# Nanobody mutants against a Clostridium DUF1540 protein

The target is a DUF1540 domain-containing protein from Clostridium, and the sequence used here may be a single domain of it.

Target sequence: MALGLMNVEKQNVQVSLANNNMTGLMCSVTSCAFNKENKCCNNSICVGGKLASQSSNTYCSSFQEAKFLVSLNENGKNSVYIECEAENCIHNKDGECSAENIIISSENINEYNDTMCGSFEVSIIK

Starting nanobody (VHH) sequence: QVQLVETGGGLVQPGGSLRLSCTASGFIFHNFFMNWVRQAPGKGLEWLSRISPFGSKIKYADSVKGRFTISRDNAKNTLYLQMNSLQPDDTAVYFCARSTFYGEPNVEDFDSWGQGTQVTVSS

The site centres on the target's strand residues Ser44 to Cys46, Tyr81 and Glu83, with loops around them. At the start, the binder's CDR1 lies along target Asn42 to Ser44, CDR2 covers the strands and reaches target Asp94, and CDR3 meets target Tyr81 and the N-terminal region. Numbering is sequential along each chain and follows no antibody scheme.

Structures and outcomes alike are computed rather than measured, with each effect drawn from a comparison of predicted interfaces. Every mutant is made from and compared with the baseline, the best design up to that point.

## CDR2 and CDR3 around the target's strands

With Y102D, the predicted association of the binder with the target seems to hold. Tyr102 in CDR3 rests against target Met22 and Tyr81, whereas the short, charged aspartate finds no lasting partner. The pose shifts, bringing binder Ser52 against target Tyr81 and binder Ser56 against target Glu83, which may offset the loss of the ring. The starting design remains the baseline.

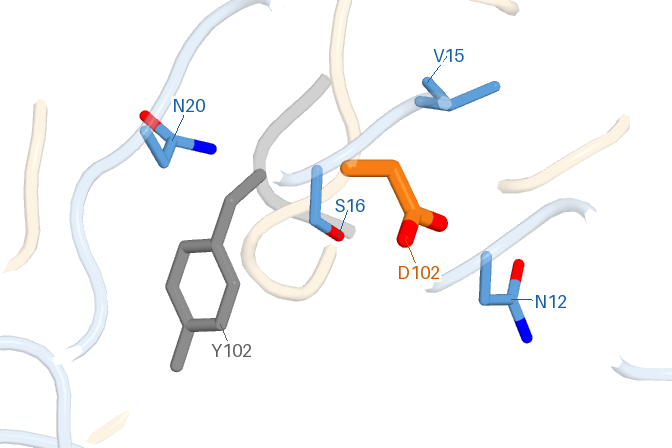
Y102D, with the old binder laid onto the new pose, the old side chain in gray, the new one in orange, and target Asn12, Val15, Ser16 and Asn20 in blue. These views use one predicted model apiece and draw its polar contacts as dashes; some don't hold up in repeat predictions, and the text doesn't count them.

Per the model, S52Y probably impairs recognition of the target. Ser52 in CDR2 hydrogen-bonds to target Glu83, and with tyrosine there the binder cannot be placed reliably. Tyrosine also has a hydroxyl, but carries it at the end of a ring that is plausibly too large for this spot. Serine stays.

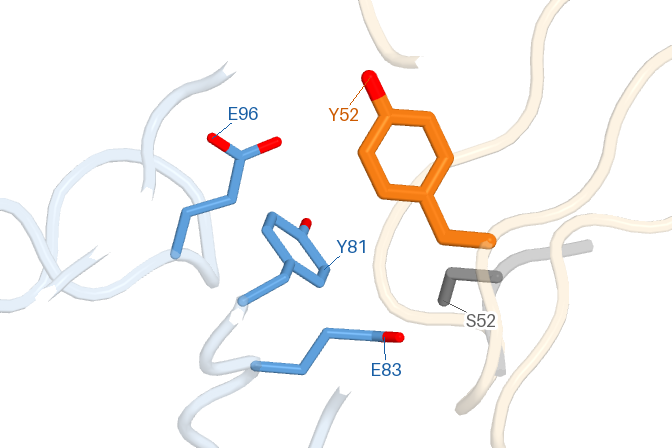
S52Y beside target Tyr81, Glu83 and Glu96.

Predicted engagement of the target by the R98N mutant persists essentially unchanged. Neither arginine nor asparagine at this CDR3 position keeps in touch with the target, which may be why removing the charge matters little. The binder shifts and its Ser56 settles against target Glu83, but the mutation is not carried forward.

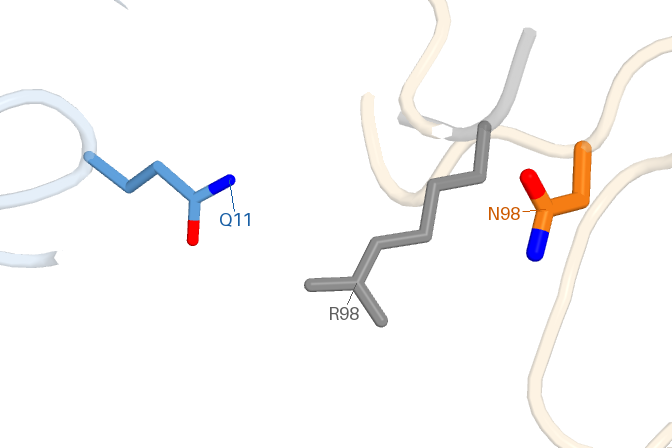
R98N, shown with target Gln11.

According to the structural model, K57H leaves binding to the target about the same. Lys57 in CDR2 lies against target Asp94 and Glu96, forming a salt bridge with Asp94 and a hydrogen bond to its backbone. Histidine keeps all of this except the salt bridge, and binder Ser56 again meets target Glu83 in a shifted pose. The charge pair therefore looks dispensable, though the baseline keeps lysine.

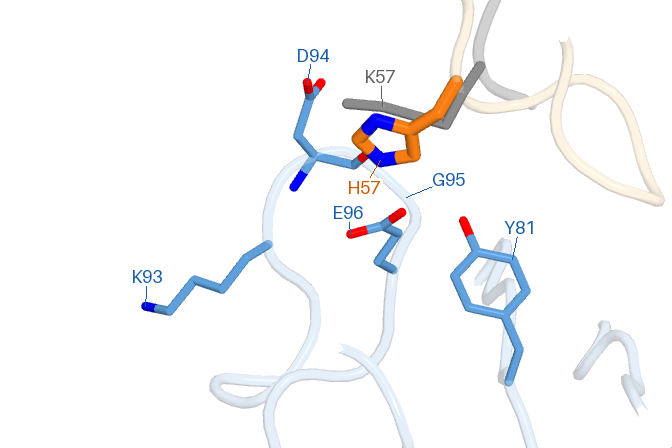
K57H with target Tyr81 and Lys93 to Glu96.

With P53A, the modelled association seems to deteriorate. Pro53 in CDR2 nestles against target Ser44 and Tyr81, and the alanine mutant has no dependable docked position. Proline both provides a contact surface and restricts the backbone, and alanine may give up some of each with nothing to offer in exchange. Proline is retained.

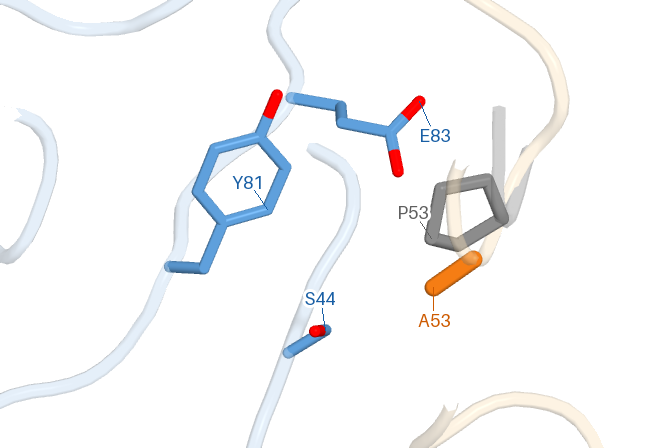
P53A next to target Ser44, Tyr81 and Glu83.

Per the model, F54Y probably enhances recognition of the target. Phe54 in CDR2 lies across target Ser44, Ile45, Cys46 and Glu83, and its backbone hydrogen-bonds to Glu83. Tyrosine keeps that bond and the packing on all but Ser44, and adds a hydrogen bond to target Ser62. The pose also shifts to bring binder Ser56 against target Glu83. That contact appears in neutral mutants too, so the new hydroxyl is the likelier source of the gain. F54Y joins the baseline.

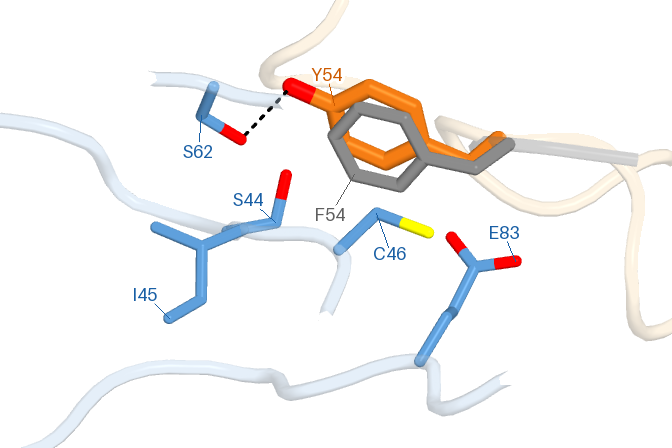
F54Y among target Ser44, Ile45, Cys46, Ser62 and Glu83.

Predicted engagement by the P53N mutant wanes sharply. The packing of binder Pro53 against target Ser44 and Tyr81 gives way to a complex with no trustworthy arrangement. Like alanine, asparagine frees the backbone, and its bulkier polar amide may also fit poorly against the strands. The mutation is dropped.

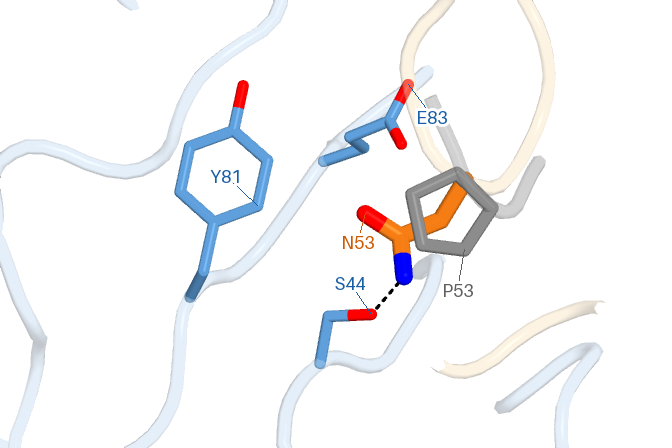
P53N with target Ser44, Tyr81 and Glu83.

## CDR1 and the neighbouring binder loops

According to the structural model, N31Q greatly decreases binding to the target. Asn31 in CDR1 sits against target Asn42 and Asn43 and hydrogen-bonds to the backbone of Asn43 and Ser44. Glutamine offers the same amide one methylene further out, yet yields no convincing placement of the binder, which suggests that reach matters here. Asparagine stays.

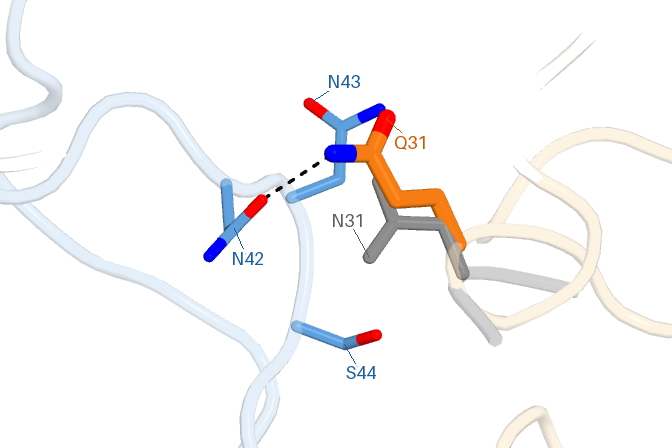
N31Q alongside target Asn42, Asn43 and Ser44.

With F101L, the predicted association seems to hold. In the current baseline, Phe101 in CDR3 leans on target Ala18, while leucine leans on target Asn43 in a shifted pose. One modest contact appears to replace another, and the baseline is unchanged.

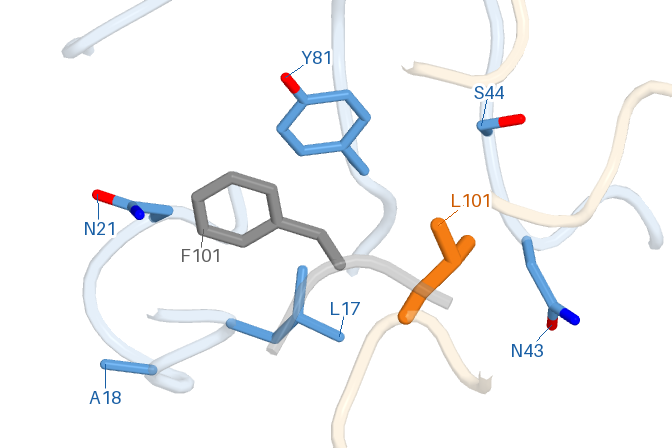
F101L with target Leu17, Ala18, Asn21, Asn43, Ser44 and Tyr81.

Per the model, Y54H probably impairs recognition of the target. Histidine at this CDR2 position still covers target Ile45, Cys46 and Glu83 and keeps the backbone bond to Glu83. It also touches and hydrogen-bonds to target Ser44, but the bond to target Ser62 is gone. As the pose shifts, binder Asn31 loses its bond to the target's Ser44 backbone. The smaller, more polar ring seems a poorer match for this patch, and tyrosine is kept.

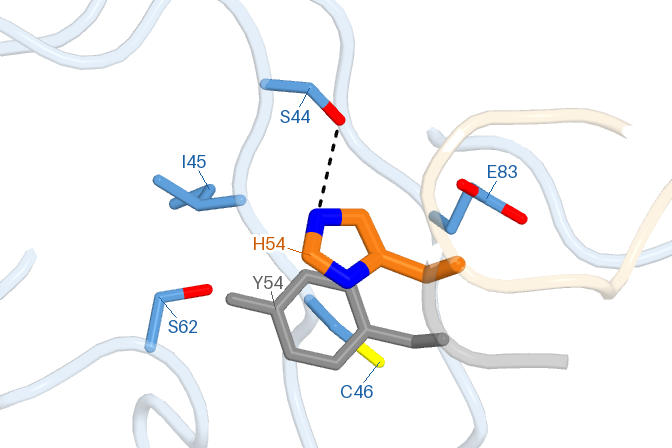
Y54H among target Ser44, Ile45, Cys46, Ser62 and Glu83.

Computed engagement by the Y102F mutant stays about level. Binder Tyr102 has no persistent contact in this baseline, while phenylalanine rests against target Asn19 and Asn21. The added packing brings no clear benefit. Together with Y102D, this suggests a permissive position, and the mutation is not adopted.

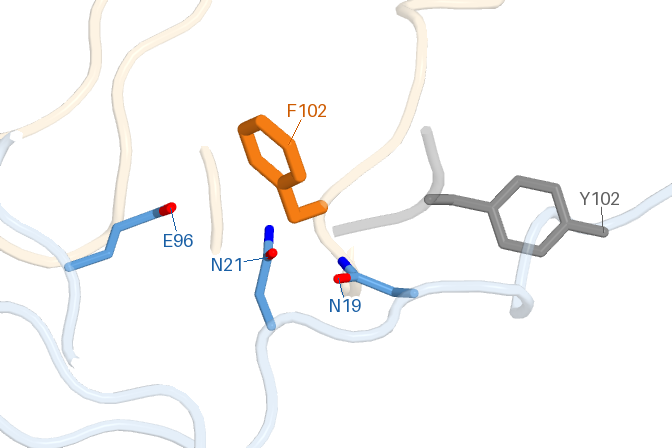
Y102F with target Asn19, Asn21 and Glu96, the old binder laid onto the new pose.

According to the structural model, N31F decreases binding by a wide margin. Binder Asn31 bonds to the target backbone at Asn43 and Ser44, and with phenylalanine the binder's position becomes uncertain. The ring cannot make those hydrogen bonds and, like glutamine, may be too large. The baseline keeps Asn31.

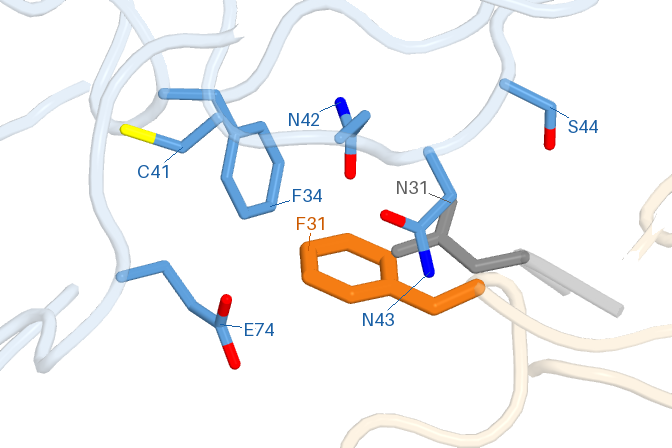
N31F with target Phe34, Cys41 to Ser44, and Glu74.

With H30N, the predicted association seems to improve. His30 in CDR1 hydrogen-bonds to target Asn42 and, through its backbone, to target Ser44. Asparagine keeps only the backbone bond. In the shifted pose, binder Asn31 takes over the bond to target Asn42 and gives up its own to the Ser44 backbone. The smaller residue may let the loop settle better, although the contacts alone do not explain the gain. The baseline becomes H30N+F54Y.

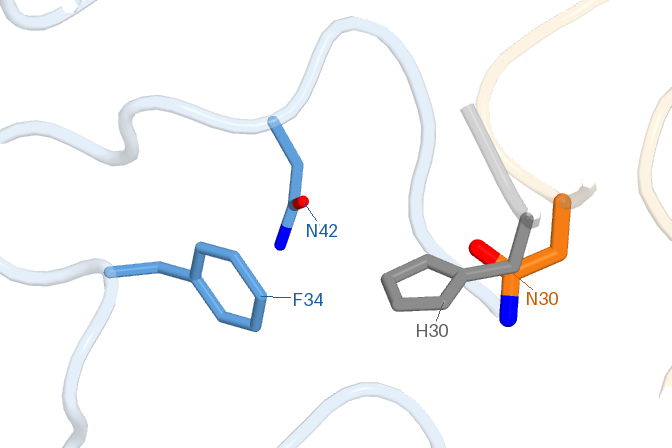
H30N near target Phe34 and Asn42.

## The central contacts and the CDR3 flank

Per the model, P53S probably leaves recognition of the target intact. Where binder Pro53 presses against target Ser44 and Tyr81, serine hydrogen-bonds to Ser44 and uses its backbone to bond to target Glu83. These bonds may repay the loss of the ring, in a way that nonpolar alanine and larger asparagine did not on earlier baselines. Proline remains in the baseline.

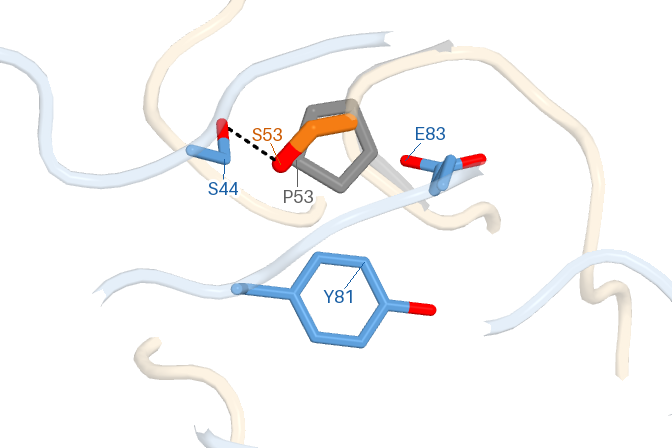
P53S beside target Ser44, Tyr81 and Glu83.

Predicted engagement by the G103F mutant is much as before. Gly103 in CDR3 has no regular partner on the target, and phenylalanine only grazes target Asn19 as the pose shifts. A large hydrophobic side chain presumably adds little when so little of it meets the target. Glycine is retained.

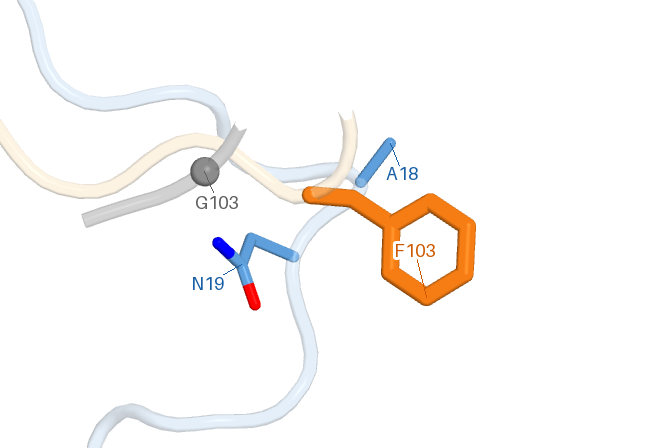
G103F with target Ala18 and Asn19.

According to the structural model, D109F decreases binding to the target. Asp109 in CDR3 just brushes target Ser16, and phenylalanine makes similarly faint contact with target Gln11, Val13 and Gln14. The pose shifts, so that binder Trp47, Arg50 and Lys57 gain packing on target Val15, Leu17 and Asp94, respectively. Meanwhile, binder Asn31 and Ser56 lose their hydrogen bonds to the target backbone at Asn43 and Gly95. Those bonds may be worth more than the new packing, and the mutation is set aside.

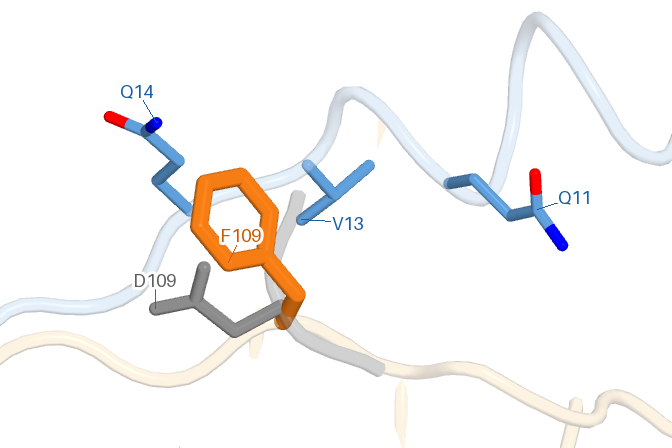
D109F with target Gln11, Val13 and Gln14, the old binder superposed on the new pose.

With N31D, the modelled association seems to deteriorate. Binder Asn31 now lies against target Asn42 and Asn43, bonding to Asn42 and to the Asn43 backbone. In a shifted pose, aspartate keeps the packing and the backbone bond, loses the bond to Asn42, and gains bonds to the target's Asn43 side chain and Ser44 backbone. These contacts do not readily explain the decline. One possibility is that a charged carboxylate is costlier to bury than a neutral amide of the same size. Asparagine stays.

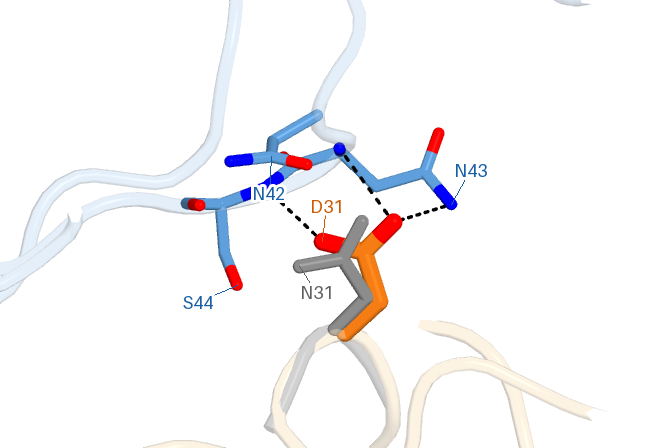
N31D alongside target Asn42, Asn43 and Ser44.

Per the model, F101P probably enhances recognition of the target, and by a large margin. In this baseline, Phe101 in CDR3 touches only target Ser16. Proline instead fits against target Met22, Asn43 and Tyr81, and its backbone hydrogen-bonds to target Asn20. As the pose shifts, binder Asn31 gains a bond from its own backbone to target Asn43, binder Phe33 meets target Asn20, and framework Trp47 meets target Leu17. Since leucine brought no gain on an earlier baseline, proline's compact shape and restricted backbone are plausibly what seat CDR3 against the centre of the site. F101P is carried forward.

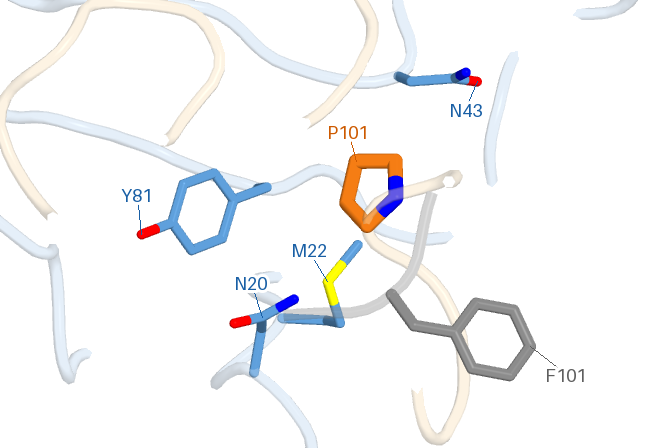
F101P with target Asn20, Met22, Asn43 and Tyr81, the old binder laid onto the new pose.

## The whole interface

The best design overall is H30N+F54Y+F101P. It is predicted to bind far better than the starting nanobody, and its interface is modelled with confidence.

Final sequence: QVQLVETGGGLVQPGGSLRLSCTASGFIFNNFFMNWVRQAPGKGLEWLSRISPYGSKIKYADSVKGRFTISRDNAKNTLYLQMNSLQPDDTAVYFCARSTPYGEPNVEDFDSWGQGTQVTVSS

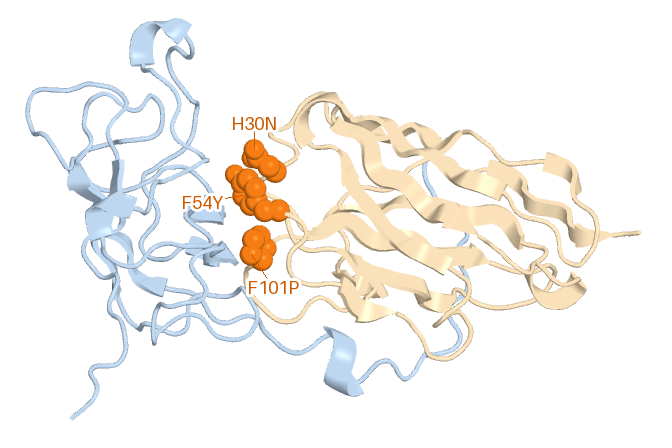
The whole final complex, with the target in pale blue, the binder in pale orange, and the side chains changed by H30N+F54Y+F101P as orange spheres.

The predictions favor a CDR2 that surrounds target Glu83 with hydrogen bonds, from binder Ser52, Ser56 and the backbone of residues 54 to 56. At binder position 54 they prefer tyrosine, whose ring covers target Ser44 to Cys46 while it bonds to target Ser62. Binder position 53 suits proline or serine. In CDR1 they favor asparagine at both 30 and 31, the latter placing a short, neutral amide against target Asn42 and Asn43. In CDR3 they favor proline at 101, against target Met22, Asn43 and Tyr81. Framework Leu45, Trp47 and Trp113 extend the interface over the target's N-terminal region, although no mutant tests them.

The predictions argue against a bulky ring at binder position 52, alanine or asparagine at 53, histidine at 54, a longer, aromatic or acidic side chain at 31, and phenylalanine at 109. They are largely indifferent to the mutations tried at binder positions 57, 98, 102 and 103. Overall, they favor closely fitting side chains and well-placed hydrogen bonds around the target's strands over extra bulk at the edge of the site.